A minibinder against a SarA/SarZ/Rot-like helix-turn-helix protein

The starting design was a 72-residue minibinder that laid two helices against its target, a transcriptional regulator from Betaproteobacteria with a SarA/SarZ/Rot-like helix-turn-helix domain. All structures and binding outcomes described here were computed predictions, and none was measured.

Target sequence: MQKNSYLNFLTATEKISAQFSDHEKQVLKVIFMRGSGDPFHVQDIITMKTIASQATLHKTLTDLVKSGYLTLKTSKEDGRVKYVLMTKKASKLLEQINRLLVTSVG

Starting binder sequence: PSLKLRRLLEIQDEVEEIFGEIYQEAFNVIYGDEPVSEEKLARAKRVYLDAIDDQMAIEKVLDKLIEEARNQ

Modelled complex:
Amino acid sequence: MQKNSYLNFLTATEKISAQFSDHEKQVLKVIFMRGSGDPFHVQDIITMKTIASQATLHKTLTDLVKSGYLTLKTSKEDGRVKYVLMTKKASKLLEQINRLLVTSVG
Amino acid sequence: PSLKLRRLLEIQDEVEEIFGEIYQEAFNVIYGDEPVSEEKLARAKRVYLDAIDDQMAIEKVLDKLIEEARNQ
Repeated sequence: MQKNSYLNFLTATEKISAQFSDHEKQVLKVIFMRGSGDPFHVQDIITMKTIASQATLHKTLTDLVKSGYLTLKTSKEDGRVKYVLMTKKASKLLEQINRLLVTSVG
Repeated sequence: PSLKLRRLLEIQDEVEEIFGEIYQEAFNVIYGDEPVSEEKLARAKRVYLDAIDDQMAIEKVLDKLIEEARNQ
């Protein structure tokens, strides 16, 4: 990978990155890395103290739901459990980032 | 490991438990599968958002006290 490919990628993603707070980016990154695996529970996200406090993670999660990148779904097995799911909007965002990576590498 | 630091960390855990129950109850209304009135939904959202602000305010004080206790 050439030196300028990384910088080209960072430049190309600046508008995308500017849409999100730092905590929103960290939460989305964790969810994107899980990908098509088993979804996180809300409890999994809000206890990630390496990212932020419980209150901040609740706010971050709520903001991502409100902006349409995440949705919550109640478990049929336990009504107290909520799954955190990527929406189509989040999947399209990930596809856009991947296309910018491919374009930036050349 | 001072006694003060241990007590402050216990208080932090209790705060998280108390607010955790508030968030869970509000979430069951806001994101539940059952329909609720607009008024009940608005109250649950207000409770949830107020709880975020309240916990952040408490944690600001607790975090300062914990940091001070760690530096002793």

On the binder's first helix, Glu16 paired with target Lys49, while Tyr23, Phe27 and Tyr31 covered a surface formed by target Val42, Gln54, His58 and Leu72. Binder Gln24 and Asn28 hydrogen-bonded to target Arg80 and Lys82, respectively. On the binder's second helix, Tyr48, Ile52, Gln55 and Met56 lined a target helix from Gln54 to Thr62. Each step mutated the reference, meaning the best design so far, which at first was the starting design.

Step 1. Gln24Met and Tyr31Glu changed the first helix. Binder Gln24 had rested on target Arg80 and hydrogen-bonded to its backbone, and Tyr31 had lain against target Leu72, with a backbone hydrogen bond to Thr74. The variant was predicted to underperform the reference. It could not be placed reliably on the target. Methionine's inability to keep the hydrogen bond, or a charge beside a nonpolar leucine, may have been responsible.

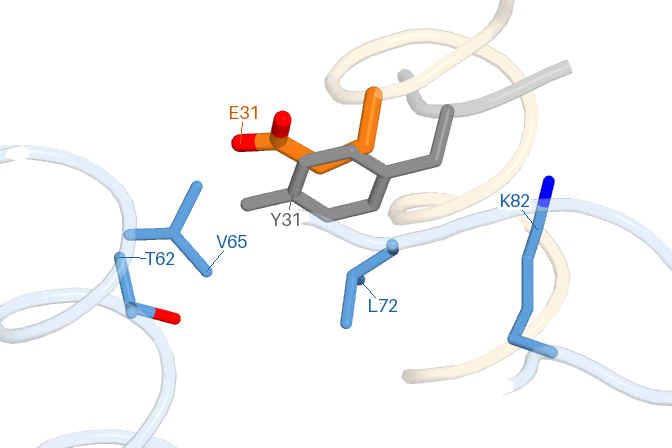
Tyr31Glu is shown near target Thr62, Val65, Leu72 and Lys82, with the old side chain gray, the new one orange and target residues blue. Here and below, any dashes link polar atoms that lie close in one sampled model; a bond that most other predictions lack is treated as absent in the text.

Step 2. Asn28Asp came together with Ile52Arg. Binder Asn28 had hydrogen-bonded to target Lys82, and Ile52 had nestled against target Ala55, His58 and Lys59. With both swapped in, the design ended up a far weaker binder in the prediction. No dependable bound arrangement emerged, and this pair alone could not show how much each mutation mattered.

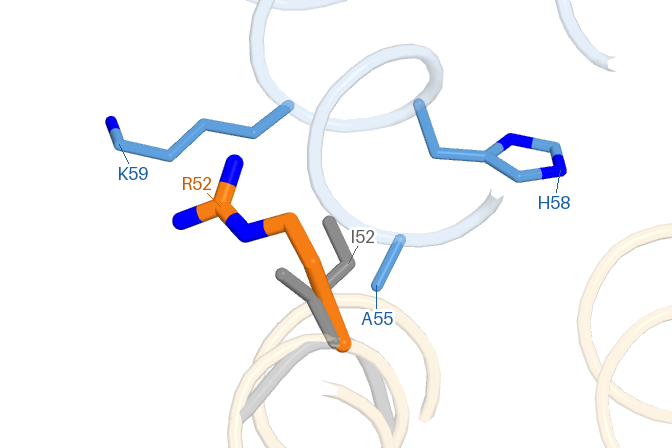
Ile52Arg is overlaid on the reference pose beside target Ala55, His58 and Lys59.

Step 3. Glu16Gln and Ile52Leu altered one position on each helix. Binder Glu16 had formed a salt bridge with target Lys49, and Ile52 had touched target Ala55, His58 and Lys59. The computed binding outcome, compared with the reference, was a large loss. The binder's position became uncertain. Both mutations look conservative, but one removed a charge and the other moved a side-chain branch, and either could have been costly.

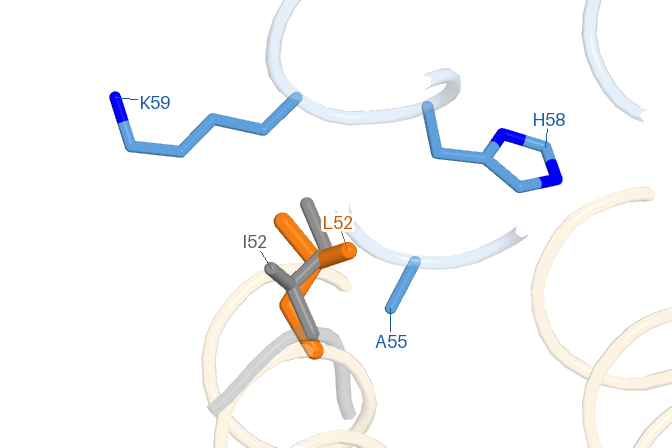
Ile52Leu is shown with target Ala55, His58 and Lys59.

Step 4. The binder was altered by Glu16Gln alone, at the residue that had paired with Lys49 in a target loop and made a backbone hydrogen bond to target Gln54. Its predicted grip was thereby greatly loosened, and no trustworthy complex was obtained. Glutamine has nearly the shape of glutamate, so the missing charge was the likely cause. This mutation was enough to account for step 3, leaving the effect of Ile52Leu unknown.

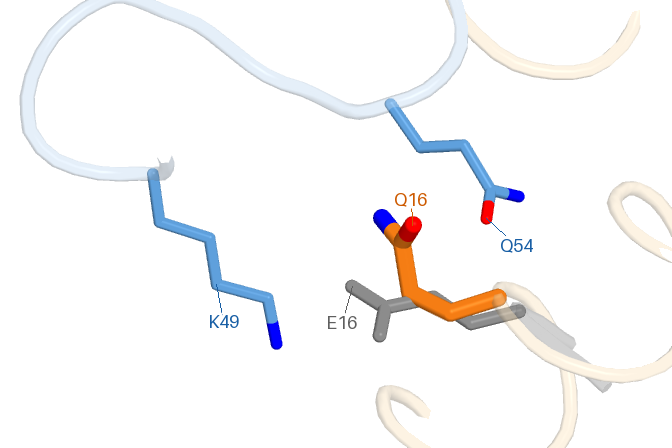
Glu16Gln is overlaid on the reference pose beside target Lys49 and Gln54.

Step 5. Gly20Ala was combined with Tyr48Thr. Binder Gly20 had only grazed target Gln54, whereas Tyr48 had leaned on target His58 and Thr62 and hydrogen-bonded to both. The prediction was severely impaired binding, with no clear placement. Threonine was probably too short to stand in for tyrosine, although the methyl group added at binder position 20 could also have crowded the interface.

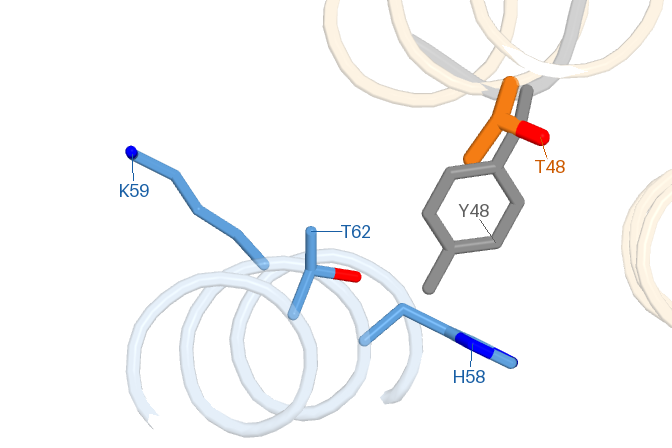
Tyr48Thr is overlaid on the reference pose beside target His58, Lys59 and Thr62.

Step 6. Phe27Asp replaced a first-helix ring that had sat against target Val42, His58 and Leu72. When assessed, the variant fell far below the reference in predicted binding. Its contacts could not be established, but burying a carboxylate on this largely nonpolar patch would probably have meant stripping away water for little return.

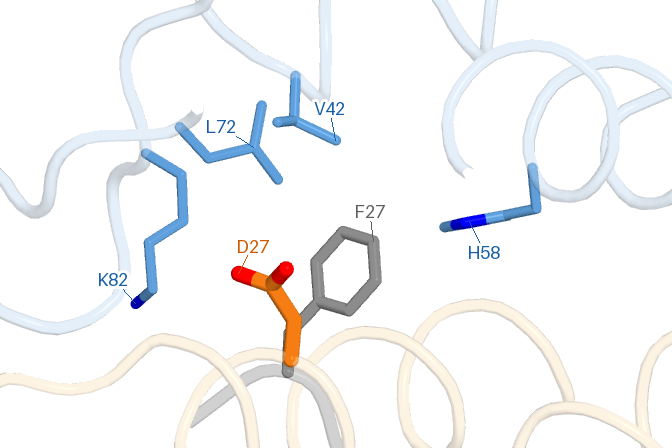
Phe27Asp is overlaid on the reference pose beside target Val42, His58, Leu72 and Lys82.

Step 7. Phe27Tyr added a hydroxyl to that same ring, amid target Val42, His58 and Leu72. The swap gave a much weaker predicted binder, without a settled position on the target. The site seemed to have no room, or no suitable partner, for a polar group at the ring's tip.

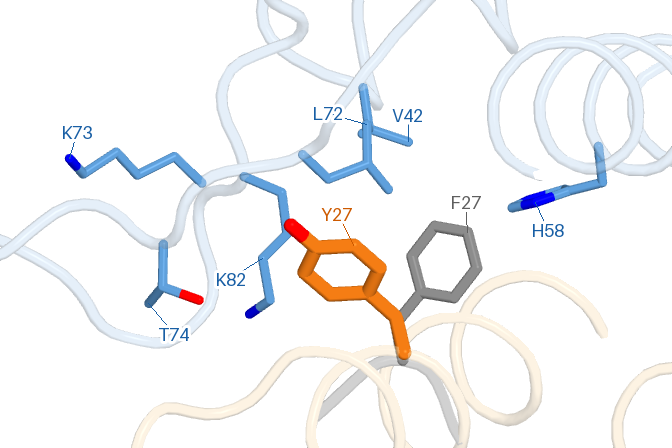
Phe27Tyr is overlaid on the reference pose beside target Val42, His58, Leu72, Lys73, Thr74 and Lys82.

Step 8. Phe19Gln changed a first-helix residue that had only brushed target Gln54. Relative to the reference, the modelled outcome was a large loss of binding. The variant had no reliable placement, and so slight a contact did not explain the result. The phenylalanine may have helped hold the binder's own helices together.

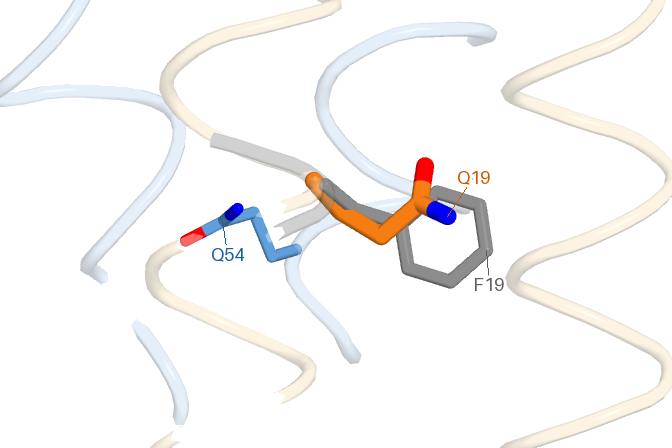
Phe19Gln is shown with target Gln54.

Step 9. The binder was altered by Tyr23Leu, where the ring had covered target Gln54 and His58. Its predicted grip stayed about as it was, and the reference was kept. Leu23 touched target Ala55 and His58. Binder Glu16 lost its salt bridge but settled against target Gln54 with rearranged hydrogen bonding, binder Gln24 lost its bond to target Arg80, and binder Tyr31 reached target Thr62. These gains and losses apparently balanced.

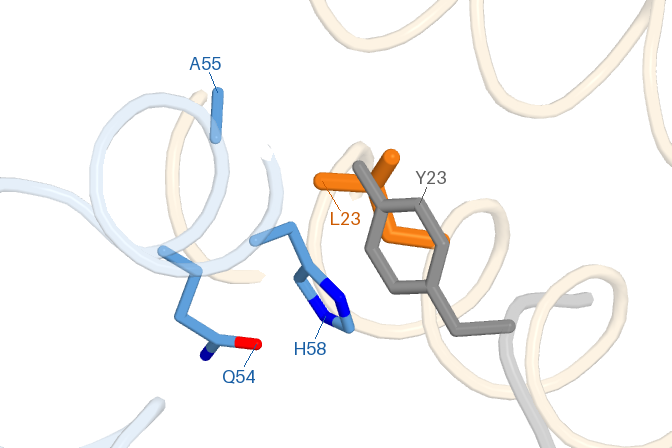
Tyr23Leu is shown with target Gln54, Ala55 and His58.

Step 10. Ile52Arg was tried alone, at the second-helix position that had fitted against target Ala55, His58 and Lys59. The computed result was sharply impaired binding, and the complex was left undefined. A long, positive side chain probably suited neither the space nor the neighboring target lysine. This mutation could by itself have accounted for step 2.

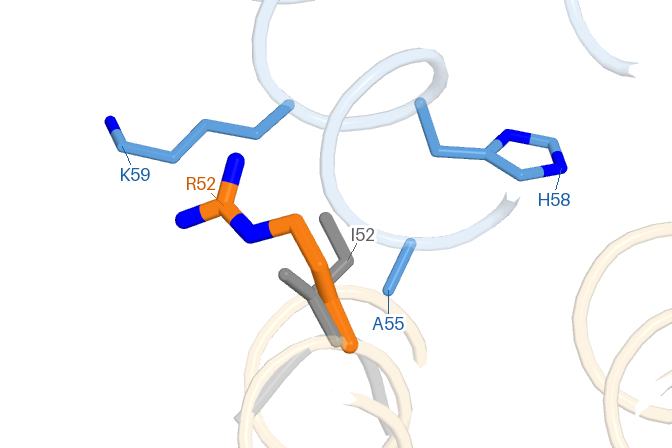
Ile52Arg is laid onto the reference pose among target Ala55, His58 and Lys59.

Step 11. Ile52Met put a different nonpolar residue where isoleucine had met target Ala55, His58 and Lys59. The variant was predicted to underperform the reference by a wide margin and could not be positioned with confidence. Hydrophobicity alone seemed insufficient, perhaps because flexible, unbranched methionine could not reproduce isoleucine's compact shape.

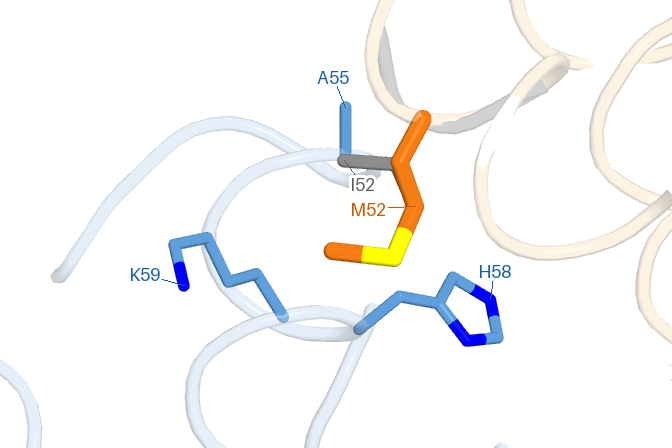
Ile52Met is overlaid on the reference pose beside target Ala55, His58 and Lys59.

Step 12. Gln55Arg replaced a second-helix amide that had hydrogen-bonded to target Gln54 and rested on target Ala55. With arginine swapped in, the design was expected to bind far more weakly. No credible new contacts could be read, but arginine was plausibly too long to keep the glutamine's hydrogen-bond geometry.

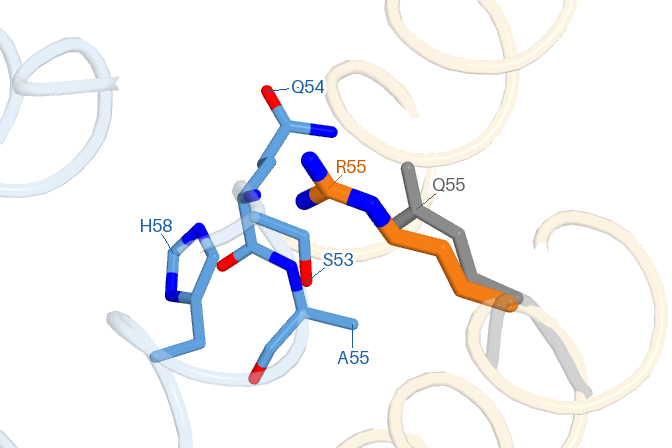
Gln55Arg is overlaid on the reference pose beside target Ser53, Gln54, Ala55 and His58.

Step 13. Gln55Ser put a small polar residue in place of the same glutamine, next to target Gln54 and Ala55. The predicted outcome against the reference was a large loss, with the binding mode unresolved. Serine can hydrogen-bond but probably could not reach. Together with step 12, this suggested that length mattered here as well as polarity.

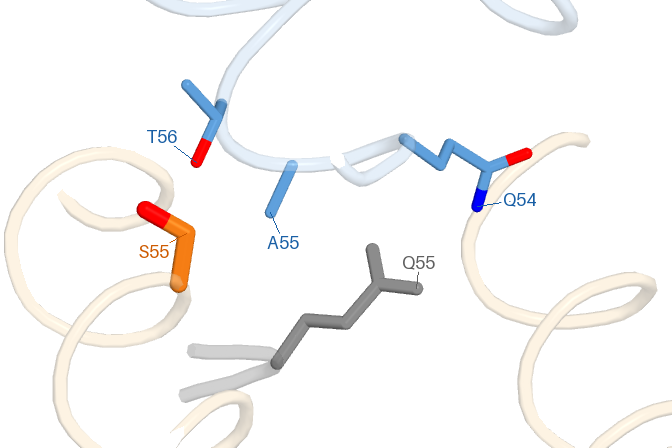
Gln55Ser is overlaid on the reference pose beside target Gln54, Ala55 and Thr56.

Step 14. The binder was altered by Tyr23Thr and Gln55Tyr. Both old residues had contacted target Gln54, the tyrosine also touching target His58 and the glutamine target Ala55. The modelled grip was greatly loosened, and no convincing complex formed. Losing the glutamine was a likely cause, given the previous two steps, though threonine's share was not isolated.

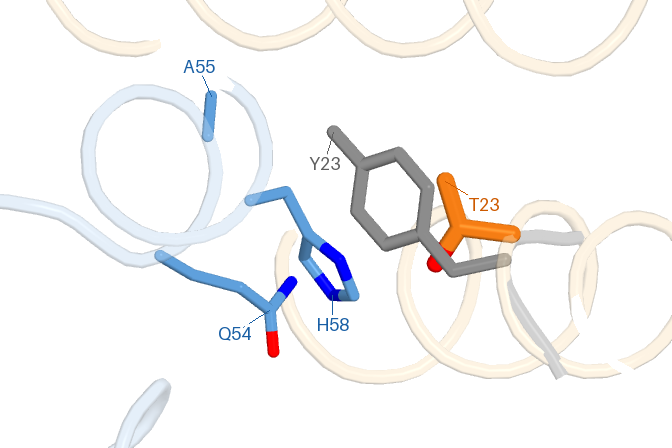
Tyr23Thr is overlaid on the reference pose beside target Gln54, Ala55 and His58.

Step 15. Phe27Ile exchanged the ring facing target Val42, His58 and Leu72 for an aliphatic side chain. The prediction returned heavily impaired binding and no dependable placement. Isoleucine branches right next to the backbone, which may have put its bulk in the wrong place for this patch and suited the helix less well.

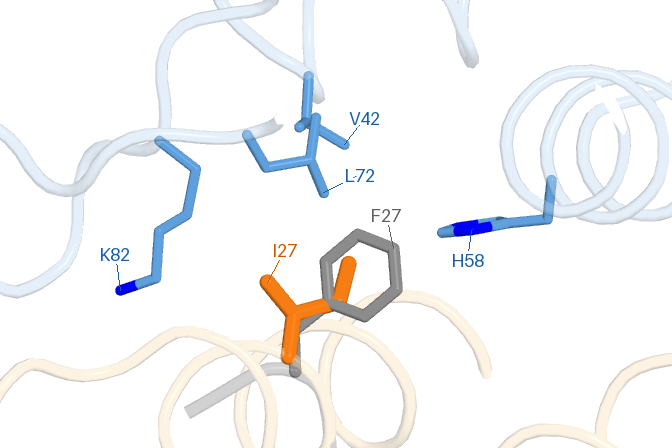
Phe27Ile is shown with target Val42, His58, Leu72 and Lys82.

Step 16. Asn28Asp was tried alone, at the residue that had hydrogen-bonded to Lys82 on a target strand. The variant outperformed the reference in predicted binding and became the new reference. Asp28 formed a salt bridge with that lysine, probably adding electrostatic attraction with almost no change of shape. In step 2, Ile52Arg had evidently masked this benefit.

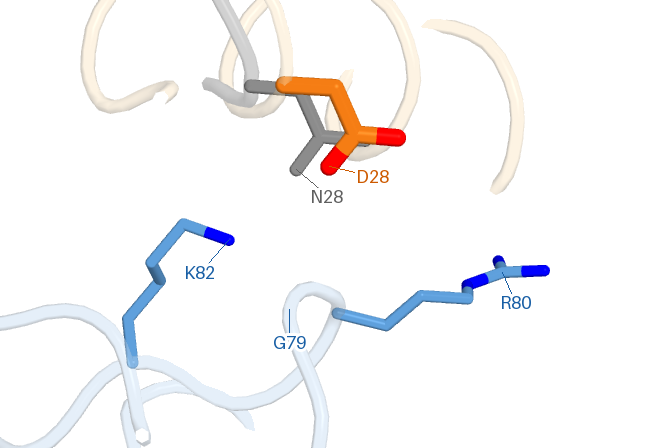
Asn28Asp is shown with target Gly79, Arg80 and Lys82.

Step 17. Tyr31Leu was made on the design carrying Asp28, in which Tyr31 had lain against target Leu72 and Lys82 and made a backbone hydrogen bond to target Thr74. The swap produced a stronger predicted binder and was carried forward. Leu31 kept all these contacts, while binder Gln24 stopped resting on target Arg80 and binder Tyr48 lost its hydrogen bond to target Thr62. The contacts did not explain the gain, though leucine may have fitted the nonpolar surface more comfortably.

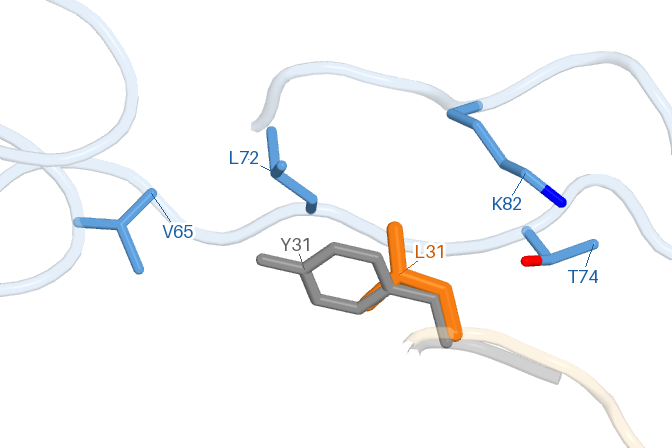
Tyr31Leu is shown with target Val65, Leu72, Thr74 and Lys82.

Step 18. Phe27Leu and Glu59Asp came together. In the reference, binder Phe27 had touched target Val42, His58, Leu72 and Lys82, and binder Glu59, on the second helix, had hydrogen-bonded to target Ser53. The computed binding outcome was a gain, and both mutations entered the reference. Leu27 only skimmed target Val42, His58 and Lys82, as Asp59 did target Ser53 and Ala55. These lighter contacts offered no clear explanation. Smaller side chains may have eased crowding, but neither mutation could be credited alone.

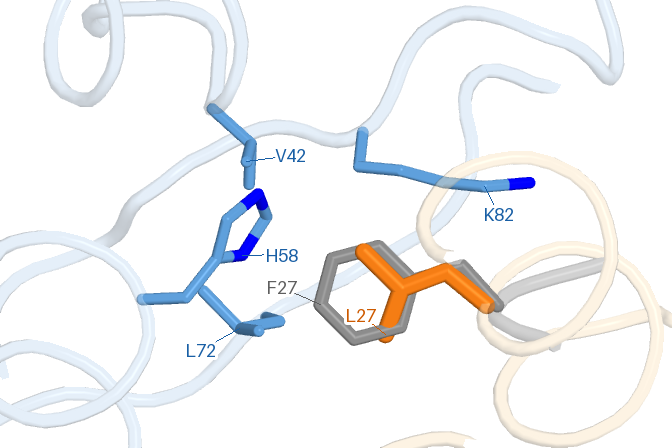
Phe27Leu is shown with target Val42, His58, Leu72 and Lys82.

Step 19. The binder was altered by Leu49Phe, at a second-helix residue that had made only glancing contact with target Thr62. Its predicted grip was loosened, so the reference stood. Phe49 did press against that threonine, but the extra bulk may have disturbed the fit nearby.

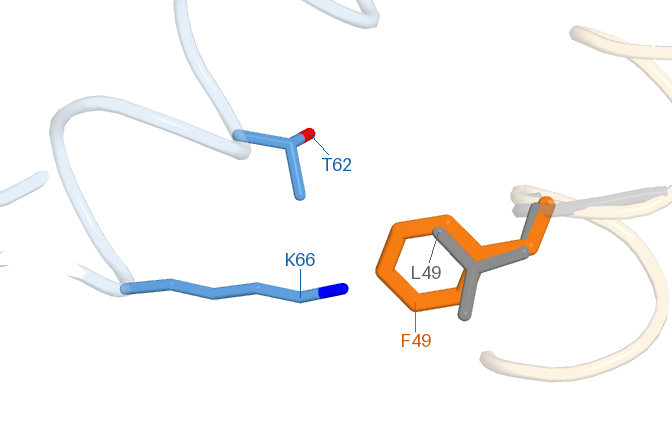
Leu49Phe is shown with target Thr62 and Lys66.

The best design overall came from step 18. It carried Phe27Leu, Asn28Asp, Tyr31Leu and Glu59Asp, had a confidently modelled interface, and was predicted to bind far better than the starting design.

Final binder sequence: PSLKLRRLLEIQDEVEEIFGEIYQEALDVILGDEPVSEEKLARAKRVYLDAIDDQMAIDKVLDKLIEEARNQ

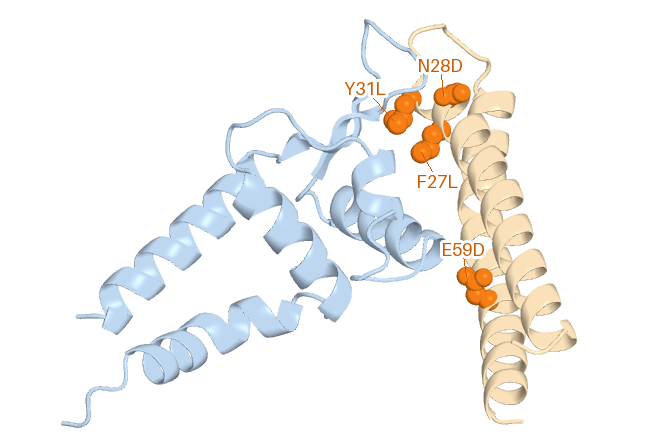
The whole final complex is shown with the target pale blue, the binder pale orange and the side chains that differ from the start as orange spheres.

Taken together, the predictions favored a binder that covered the target helix around Gln54, Ala55 and His58 and offered acidic partners to the flanking lysines. Binder Glu16 met target Lys49 and binder Asp28 met target Lys82, and at both positions the acid did better than the matching amide. On the binder's second helix, they favored compact, nonpolar Ile52 and the reach and hydrogen bonding of Gln55. Binder Gln24, Tyr48 and Met56 also stayed in the interface, although none was mutated alone.

Along the binder's first helix, the predictions favored hydrophobic side chains of particular shapes: phenylalanine at 19, tyrosine or leucine at 23, and leucine over tyrosine at 31. Position 27 accepted phenylalanine or, in the company of Asp59, leucine. The changes to avoid, by these predictions, were neutralizing Glu16, making position 19 polar, placing aspartate, tyrosine or isoleucine at 27, enlarging 49 to phenylalanine, putting a long side chain at 52, and trading Gln55 for something much longer or shorter.